Scientist: The target is single-stranded DNA-binding protein from Enterococcus. Its site combines strands with a helix and nearby loops, and the binder is a nanobody.

The target sequence is: MLNVHCIEGRLAETPQLKTTDKGTYYTRVLLVSKRNYKTKKESDYQSDSFLCVLYGAIARSFVEMTCRGSHVSFVGRVQTRSYQNQSGERCFISEDIVQSYNLLENKEITDNRRKRLAQEKPAEENEINEYRQAVEHIPAFYDEAAWYE

The starting nanobody is: QVQLVESGGSLVQPGGSLRLSCAASGRTSSIKSMGWFRQAPGKEREFVAAITLIINLLNYADSAKGRFTLSRDNTKNTVYLQMNSLKPDDTAVYYCAAARRPLIGFSEDKMDYWGQGTQVTVSS

Co-folded model of the target and the binder:
Amino acid sequence: MLNVHCIEGRLAETPQLKTTDKGTYYTRVLLVSKRNYKTKKESDYQSDSFLCVLYGAIARSFVEMTCRGSHVSFVGRVQTRSYQNQSGERCFISEDIVQSYNLLENKEITDNRRKRLAQEKPAEENEINEYRQAVEHIPAFYDEAAWYE
Amino acid sequence: QVQLVESGGSLVQPGGSLRLSCAASGRTSSIKSMGWFRQAPGKEREFVAAITLIINLLNYADSAKGRFTLSRDNTKNTVYLQMNSLKPDDTAVYYCAAARRPLIGFSEDKMDYWGQGTQVTVSS
């Protein structure tokens, strides 16, 4: 069955490289895509946020080549799954499993942004910090053999 | 300041279906989690289903699993609870609730805003 999601946006935070229990690299990122339209009640363009996951070698290269605010595009598939959290609730989540990405900014722009970010003090309260805390409890158990088939 | 308004509560027969809706108004950008609790006569208010909005994480209590479906309309700040295969044990006042934090577990004490409630009655 056809399942393709193509999206362009900016990273909400600098990606962090992690490993699964089997030693596979992965990175989970929130991609923010600004809508190209407004409704009559809106004073500014709204955004959509997509939870995306990269596995394996592309996860490592992506983390090495990007930072918070990087402009990228993804091609991948949407995968849904469920799990039981520590409170006993059944949770359902949709994730974009990224198959390929493109960097839409050159290296100079990325390097300059990294320098600027290294000089900033972290924001204490914003949607991004709250997102990170919520995502930390989502299991990272994905079997890499299953997502290649 | 956030206001939550429930609608859709009704009398239904066992095995029937019902759809509840909750519309949020006011400072809706402060809402990070939103969902439903219920309270049957003589019982404590219990969690039913909720969504952690930024990541679209759906959360269901065991009692709701497989029969109830939570959904939302992002453009209207509205959440819906589709209830199927209703049983007399589902008779309760259903409350919409919202929180200013993206919650990963739901309990009454974590919610910041509450609606007035809508009565659902499943007759035997």

Colleague: The structures and outcomes here are all predictions, with no affinity measurements behind them. Residues are numbered sequentially along each chain, not by an antibody scheme.

Scientist: We'll call the best design so far the template, and compare each candidate with it. The first has I55F and L58P in CDR2. I55 rests against target I93, Y131, A134 and V135, while L58 lies against target F92 and shares a backbone hydrogen bond with it. What happens?

Colleague: Predicted affinity decreases sharply, and no reliable pose emerges. Phenylalanine may crowd the hydrophobic patch, and proline, lacking an amide hydrogen, may disturb backbone pairing. Either could be responsible.

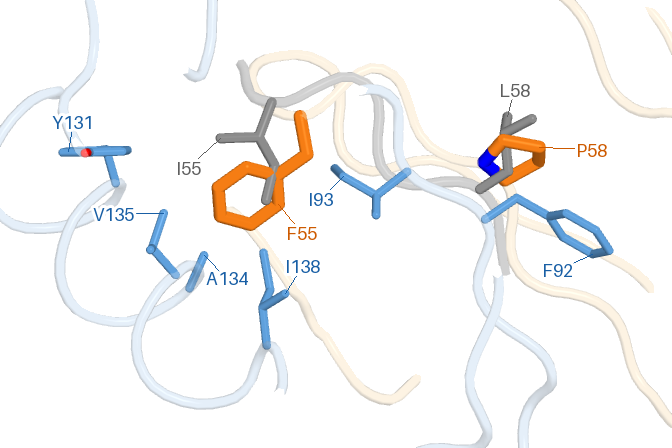
I55F and L58P near target F92, I93, Y131, A134 and V135, with old side chains gray, new ones orange and target residues blue. Each close-up shows one of several predicted models, with close polar atoms joined by dashes; the text follows the consensus of the predictions, so the two can differ.

Scientist: What about F106L in CDR3? F106 makes a backbone hydrogen bond to target E89.

Colleague: This candidate is far inferior by the score, and its placement is uncertain. A backbone bond doesn't explain that sensitivity, though the ring might support the loop's shape.

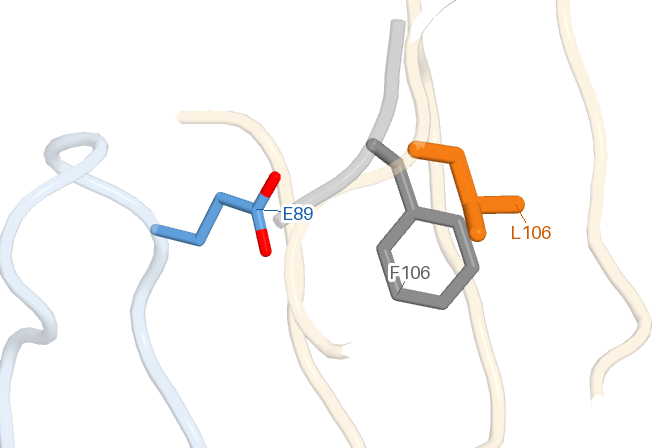
F106L beside target E89.

Scientist: Also in CDR3, R100 only grazes target E130. How does R100T fare?

Colleague: The modelled interaction gets stronger, and this becomes the template. Threonine also just grazes E130, so the contacts don't explain the gain. A shorter, less flexible side chain may suit the loop.

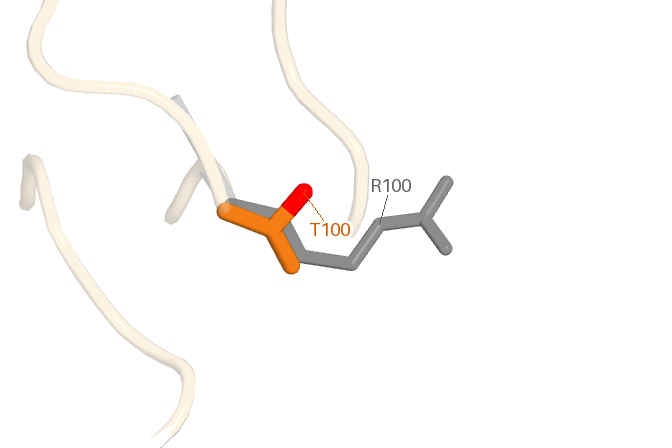
R100T, with no target residue close enough to be drawn.

Scientist: In CDR2, L57 sits against Y83 and I93 on the target's strands. What does L57G do?

Colleague: Predicted affinity decreases greatly, leaving no dependable pose. Glycine removes the side chain covering those residues and loosens the backbone, and both effects could matter.

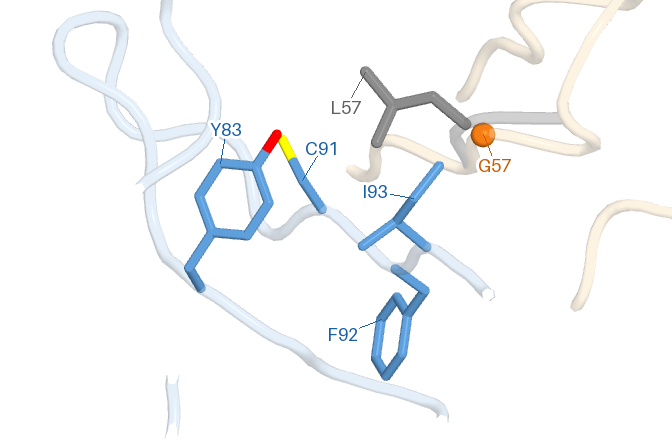
L57G near target Y83, C91, F92 and I93.

Scientist: Take I104T with D109E, both in CDR3. I104 touches target A134 and H137 and has a backbone hydrogen bond to target N85. D109 has no lasting target contact.

Colleague: The pair is superior by the score, so both changes carry forward. T104 only brushes those same residues, and E109 makes no steady contact. The contacts offer no clear reason, and neither change can take the credit alone.

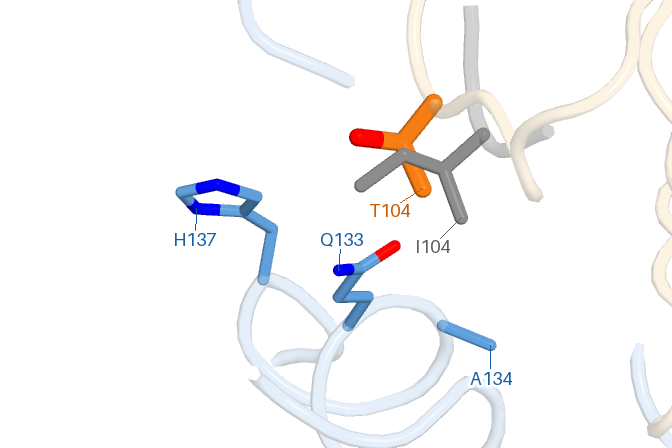
I104T near target Q133, A134 and H137.

Scientist: In this template, I54 of CDR2 leans on Y131 in the target's helix. What comes of I54F?

Colleague: The modelled interaction gets weaker. Phenylalanine still meets Y131, and binder N59 gains a hydrogen bond to target E89, but binder I55 loses its packing with target I93. The larger ring may shift its neighbor out of position.

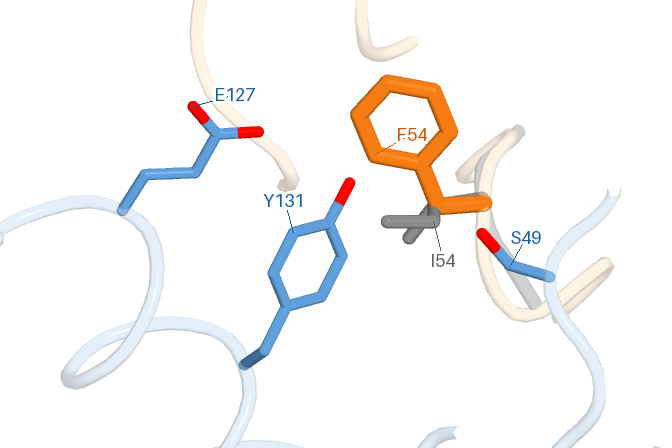
I54F near target S49, E127 and Y131.

Scientist: And T104S? The threonine is in marginal contact with target N85, A134 and H137.

Colleague: Predicted affinity increases, making this the template. S104 has a backbone hydrogen bond to N85 and rests against H137, while binder N59 gains a hydrogen bond to target E89. Dropping threonine's methyl group may let CDR3 settle more comfortably.

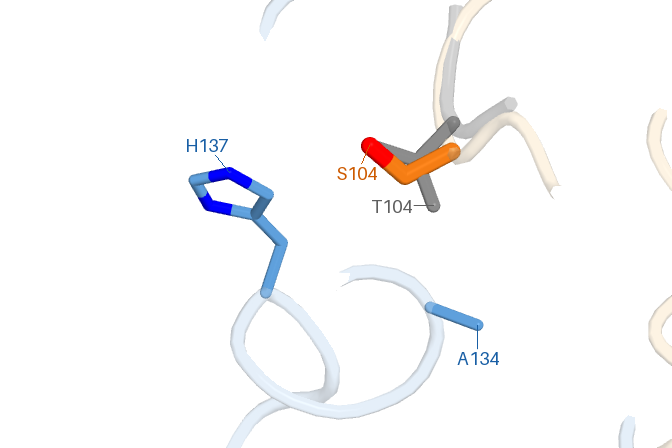
T104S near target A134 and H137.

Scientist: How does F106L fare on this template, where F106 still has its backbone bond to target E89?

Colleague: It is inferior by the score. Leucine keeps that bond, but binder S104 loses its backbone bond to target N85. Both results with this change suggest that phenylalanine helps organize CDR3.

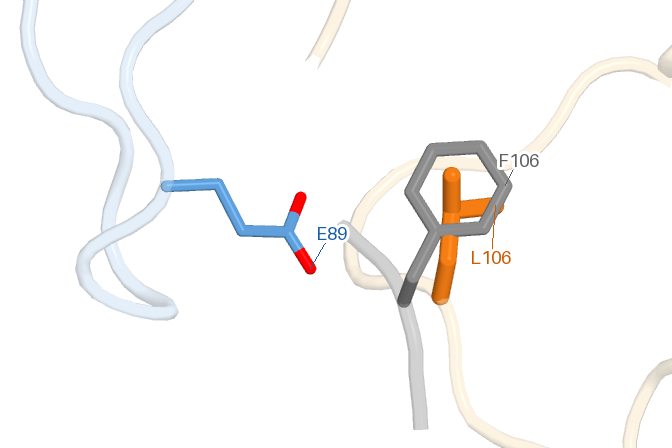
F106L beside target E89.

Scientist: Consider I55F with L58M. I55 now contacts target L51, Y131, A134 and V135, and L58 has its packing and backbone pairing with target F92.

Colleague: The modelled interaction gets much weaker, with no trustworthy pose. Both candidates containing I55F fare badly, which suggests crowding at 55, but neither separates it from a change at 58.

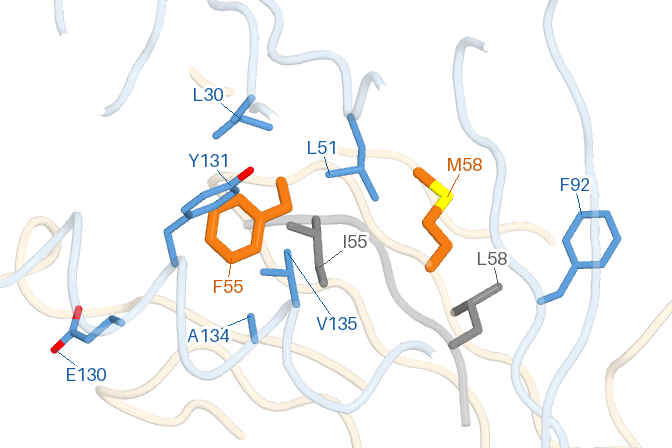
I55F and L58M near target L51, F92, Y131, A134 and V135.

Scientist: What about T100A with G105T in CDR3? T100 brushes target E130, and G105 lightly touches target N85, S87 and E89.

Colleague: Predicted affinity is about unchanged, so the template stays. A100 has no steady contact, while T105 rests against S87 in a target loop. The changes may each be neutral, or they may cancel.

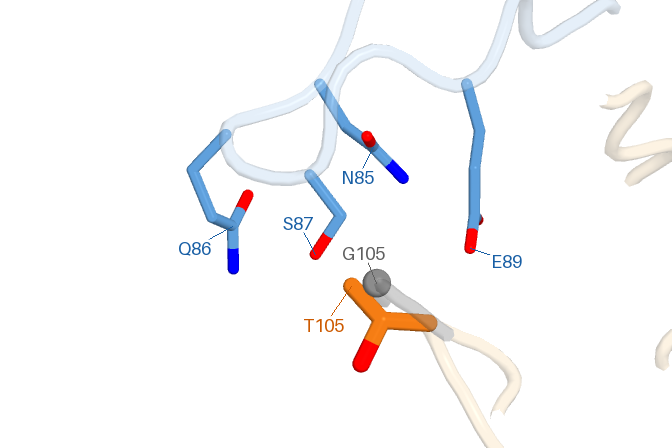
G105T near target N85, Q86, S87 and E89.

Scientist: Now L57P with R101V. L57 lies against target I93, and R101 in CDR3 has no consistent partner on the target.

Colleague: That candidate is far inferior by the score and cannot be placed reliably. As with glycine, losing leucine's hydrophobic contact could be the cause, and proline may distort the backbone. R101V could contribute too.

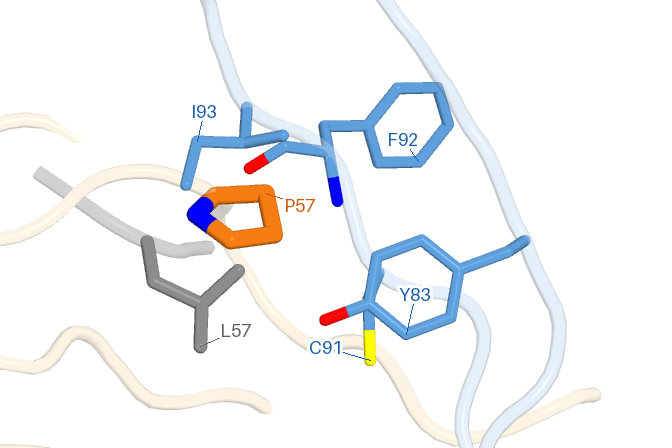
L57P near target Y83, C91, F92 and I93.

Scientist: T52 in CDR2 just reaches target A134, and T100 just reaches target E130. What follows from T52A with T100M?

Colleague: Predicted affinity decreases steeply, and the pose is unresolved. Such light contacts don't account for that. One or both threonines may help shape the loops.

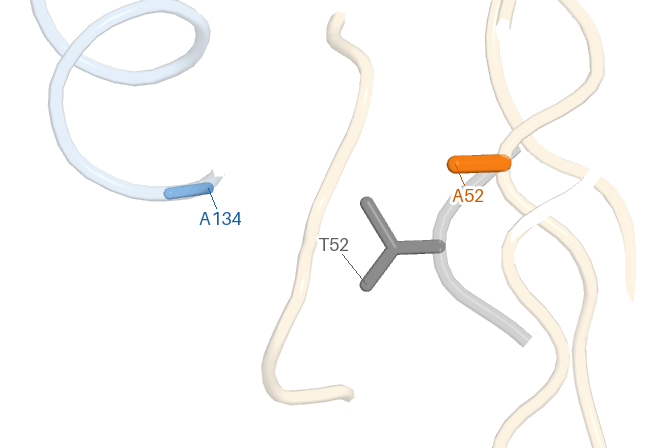
T52A beside target A134.

Scientist: How about L58T with S104N? L58 packs and pairs backbones with target F92. S104 has its backbone bond to target N85 and touches target H137.

Colleague: The modelled interaction gets stronger, and both changes enter the template. T58 keeps the backbone bond to F92 without the packing, so leucine's bulk appears dispensable. N104 hydrogen-bonds to N85 and still meets H137, while binder P102 gains contact with target Q133. Asparagine's amide may suit this polar spot, though neither change is tested alone.

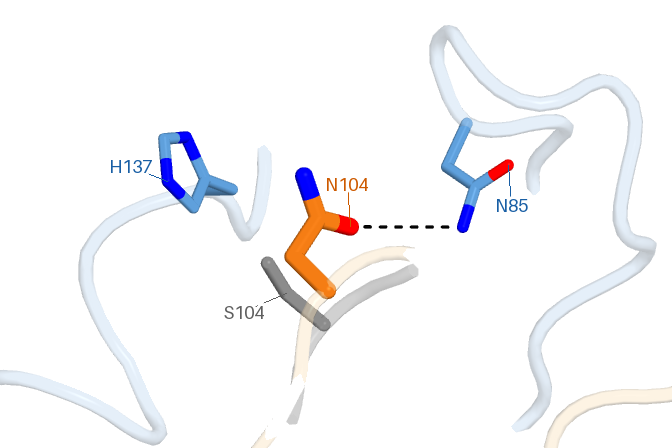
S104N near target N85 and H137.

Scientist: Take N59Y with R101G. N59 in CDR2 hydrogen-bonds to target E89 and lies against both it and target C91. R101 grazes target Q133.

Colleague: This is far inferior by the score, without a credible pose. Tyrosine may be too large to preserve asparagine's hydrogen bond, or glycine may leave CDR3 too flexible.

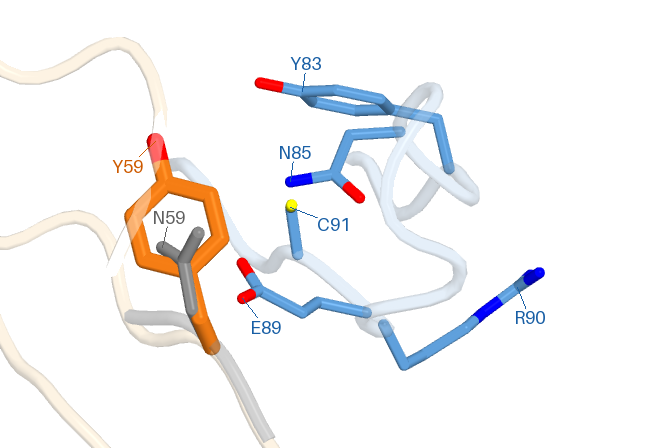
N59Y near target Y83, N85, E89, R90 and C91.

Scientist: And N56M with L57F, neighbors in CDR2? N56 skims target F92 and I93, while L57 covers target Y83 and I93.

Colleague: Predicted affinity decreases greatly, and no arrangement is convincing. Phenylalanine is hydrophobic too, so position 57 may need leucine's particular shape, although the methionine could be responsible instead.

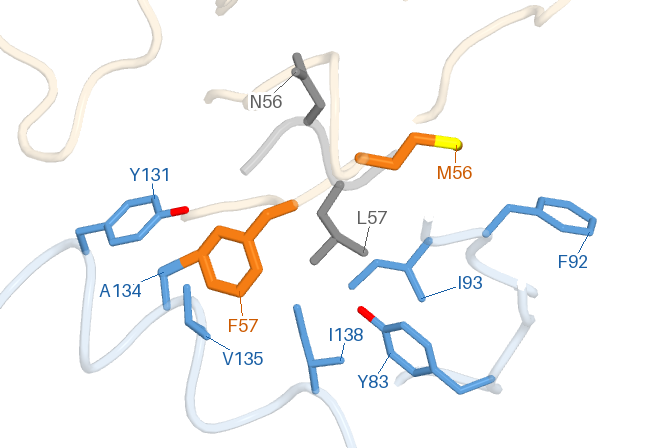
N56M and L57F near target Y83, F92, I93 and I138.

Scientist: What does I54H with R101P do? I54 here contacts target L30, E130 and Y131, and R101 has only a glancing contact with target Q133.

Colleague: The modelled interaction gets far weaker, and the binder's position is uncertain. Histidine may be too polar or poorly shaped for the surface at L30 and Y131, while proline may bend CDR3 unfavorably. Their effects can't be separated.

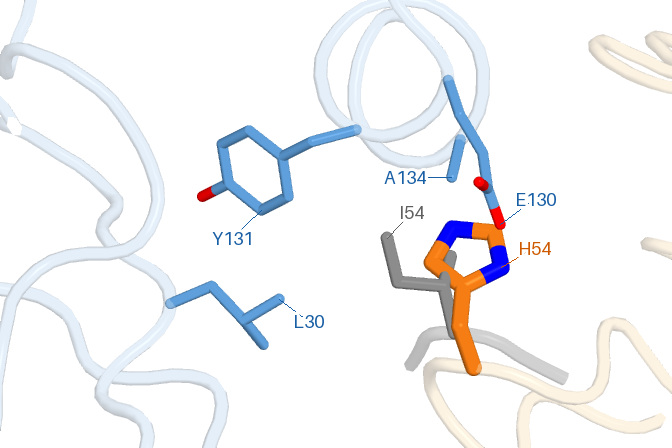
I54H near target L30, E130, Y131 and A134.

Scientist: What about I55S alone? I55 nestles among target L51, I93, Y131, A134 and V135.

Colleague: Predicted affinity decreases sharply, with no reliable pose. A small polar serine probably cannot fill the hydrophobic space between the target's strands and helix. This change isolates the importance of position 55.

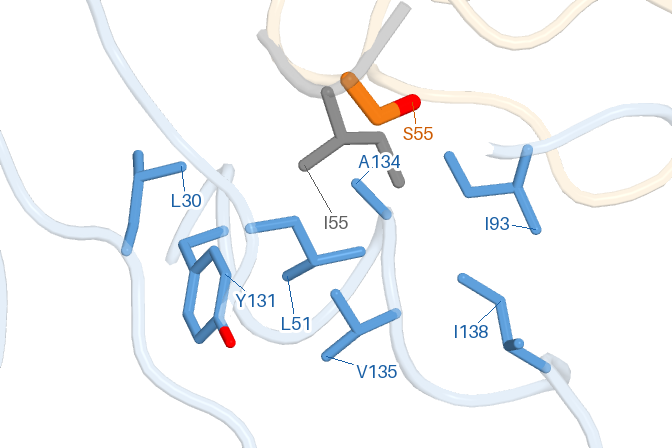
I55S near target L51, I93, Y131, A134 and V135.

Scientist: Consider P102M with G105I in CDR3. P102 rests on target E130, Q133 and A134, and G105 brushes target N85, S87 and E89.

Colleague: The candidate is far inferior by the score and has no dependable pose. Proline's rigidity may hold the loop against the helix. Isoleucine could also crowd position 105, although the earlier pair containing threonine there is tolerated.

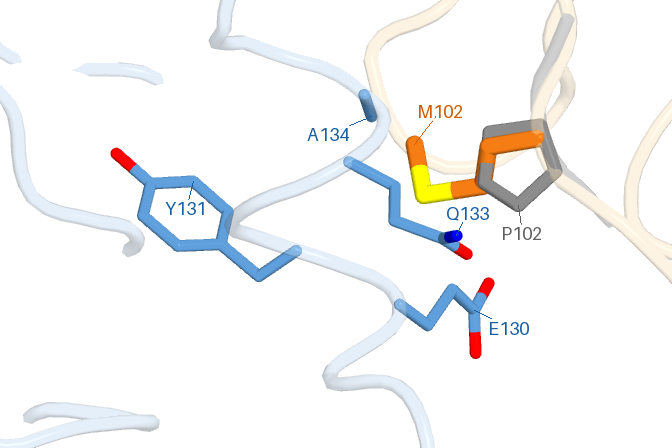
P102M near target E130, Y131, Q133 and A134.

Scientist: Which design ranks highest overall?

Colleague: The template carrying L58T, R100T, I104N and D109E relative to the start. It is far superior to the starting nanobody by the score, and its interface is predicted with confidence.

Its sequence is: QVQLVESGGSLVQPGGSLRLSCAASGRTSSIKSMGWFRQAPGKEREFVAAITLIINLTNYADSAKGRFTLSRDNTKNTVYLQMNSLKPDDTAVYYCAAATRPLNGFSEEKMDYWGQGTQVTVSS

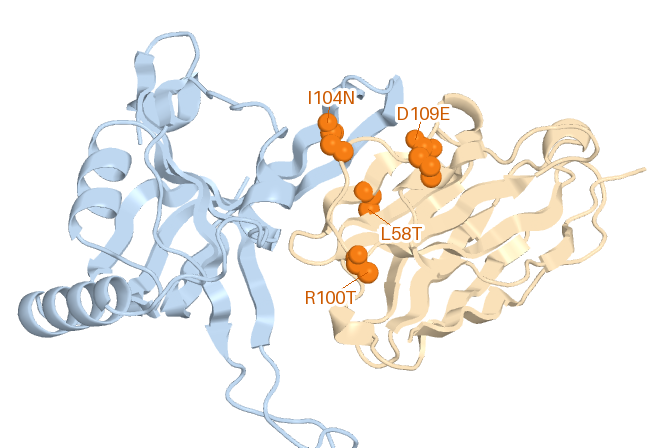
The whole final complex, with the target pale blue, the binder pale orange and side chains that differ from the start as orange spheres.

Scientist: So what does this target want from a binder?

Colleague: The predictions favor branched aliphatic side chains in CDR2. Binder I55 fills the patch of target L51, I93, Y131, A134 and V135, flanked by binder I54 against target L30 and Y131, and binder L57 against target Y83 and I93. Beside them, binder T58 and Y60 pair backbones with target F92 and R90, respectively, and the small amide of binder N59 hydrogen-bonds to target E89, which also meets binder F47.

In CDR3, they favor P102 against the target's helix, a compact polar residue such as serine or asparagine at 104 facing target N85 and H137, phenylalanine at 106, and threonine over arginine at 100. Binder K32 adds a modelled salt bridge to target E130, though no candidate tests it.

The clearest things to avoid are serine at 55, glycine at 57, phenylalanine at 54 and leucine at 106, each of which lowers predicted affinity alone. Aromatics at 55, 57 or 59, new prolines and replacing P102 also look unfavorable, but that evidence comes only from paired changes.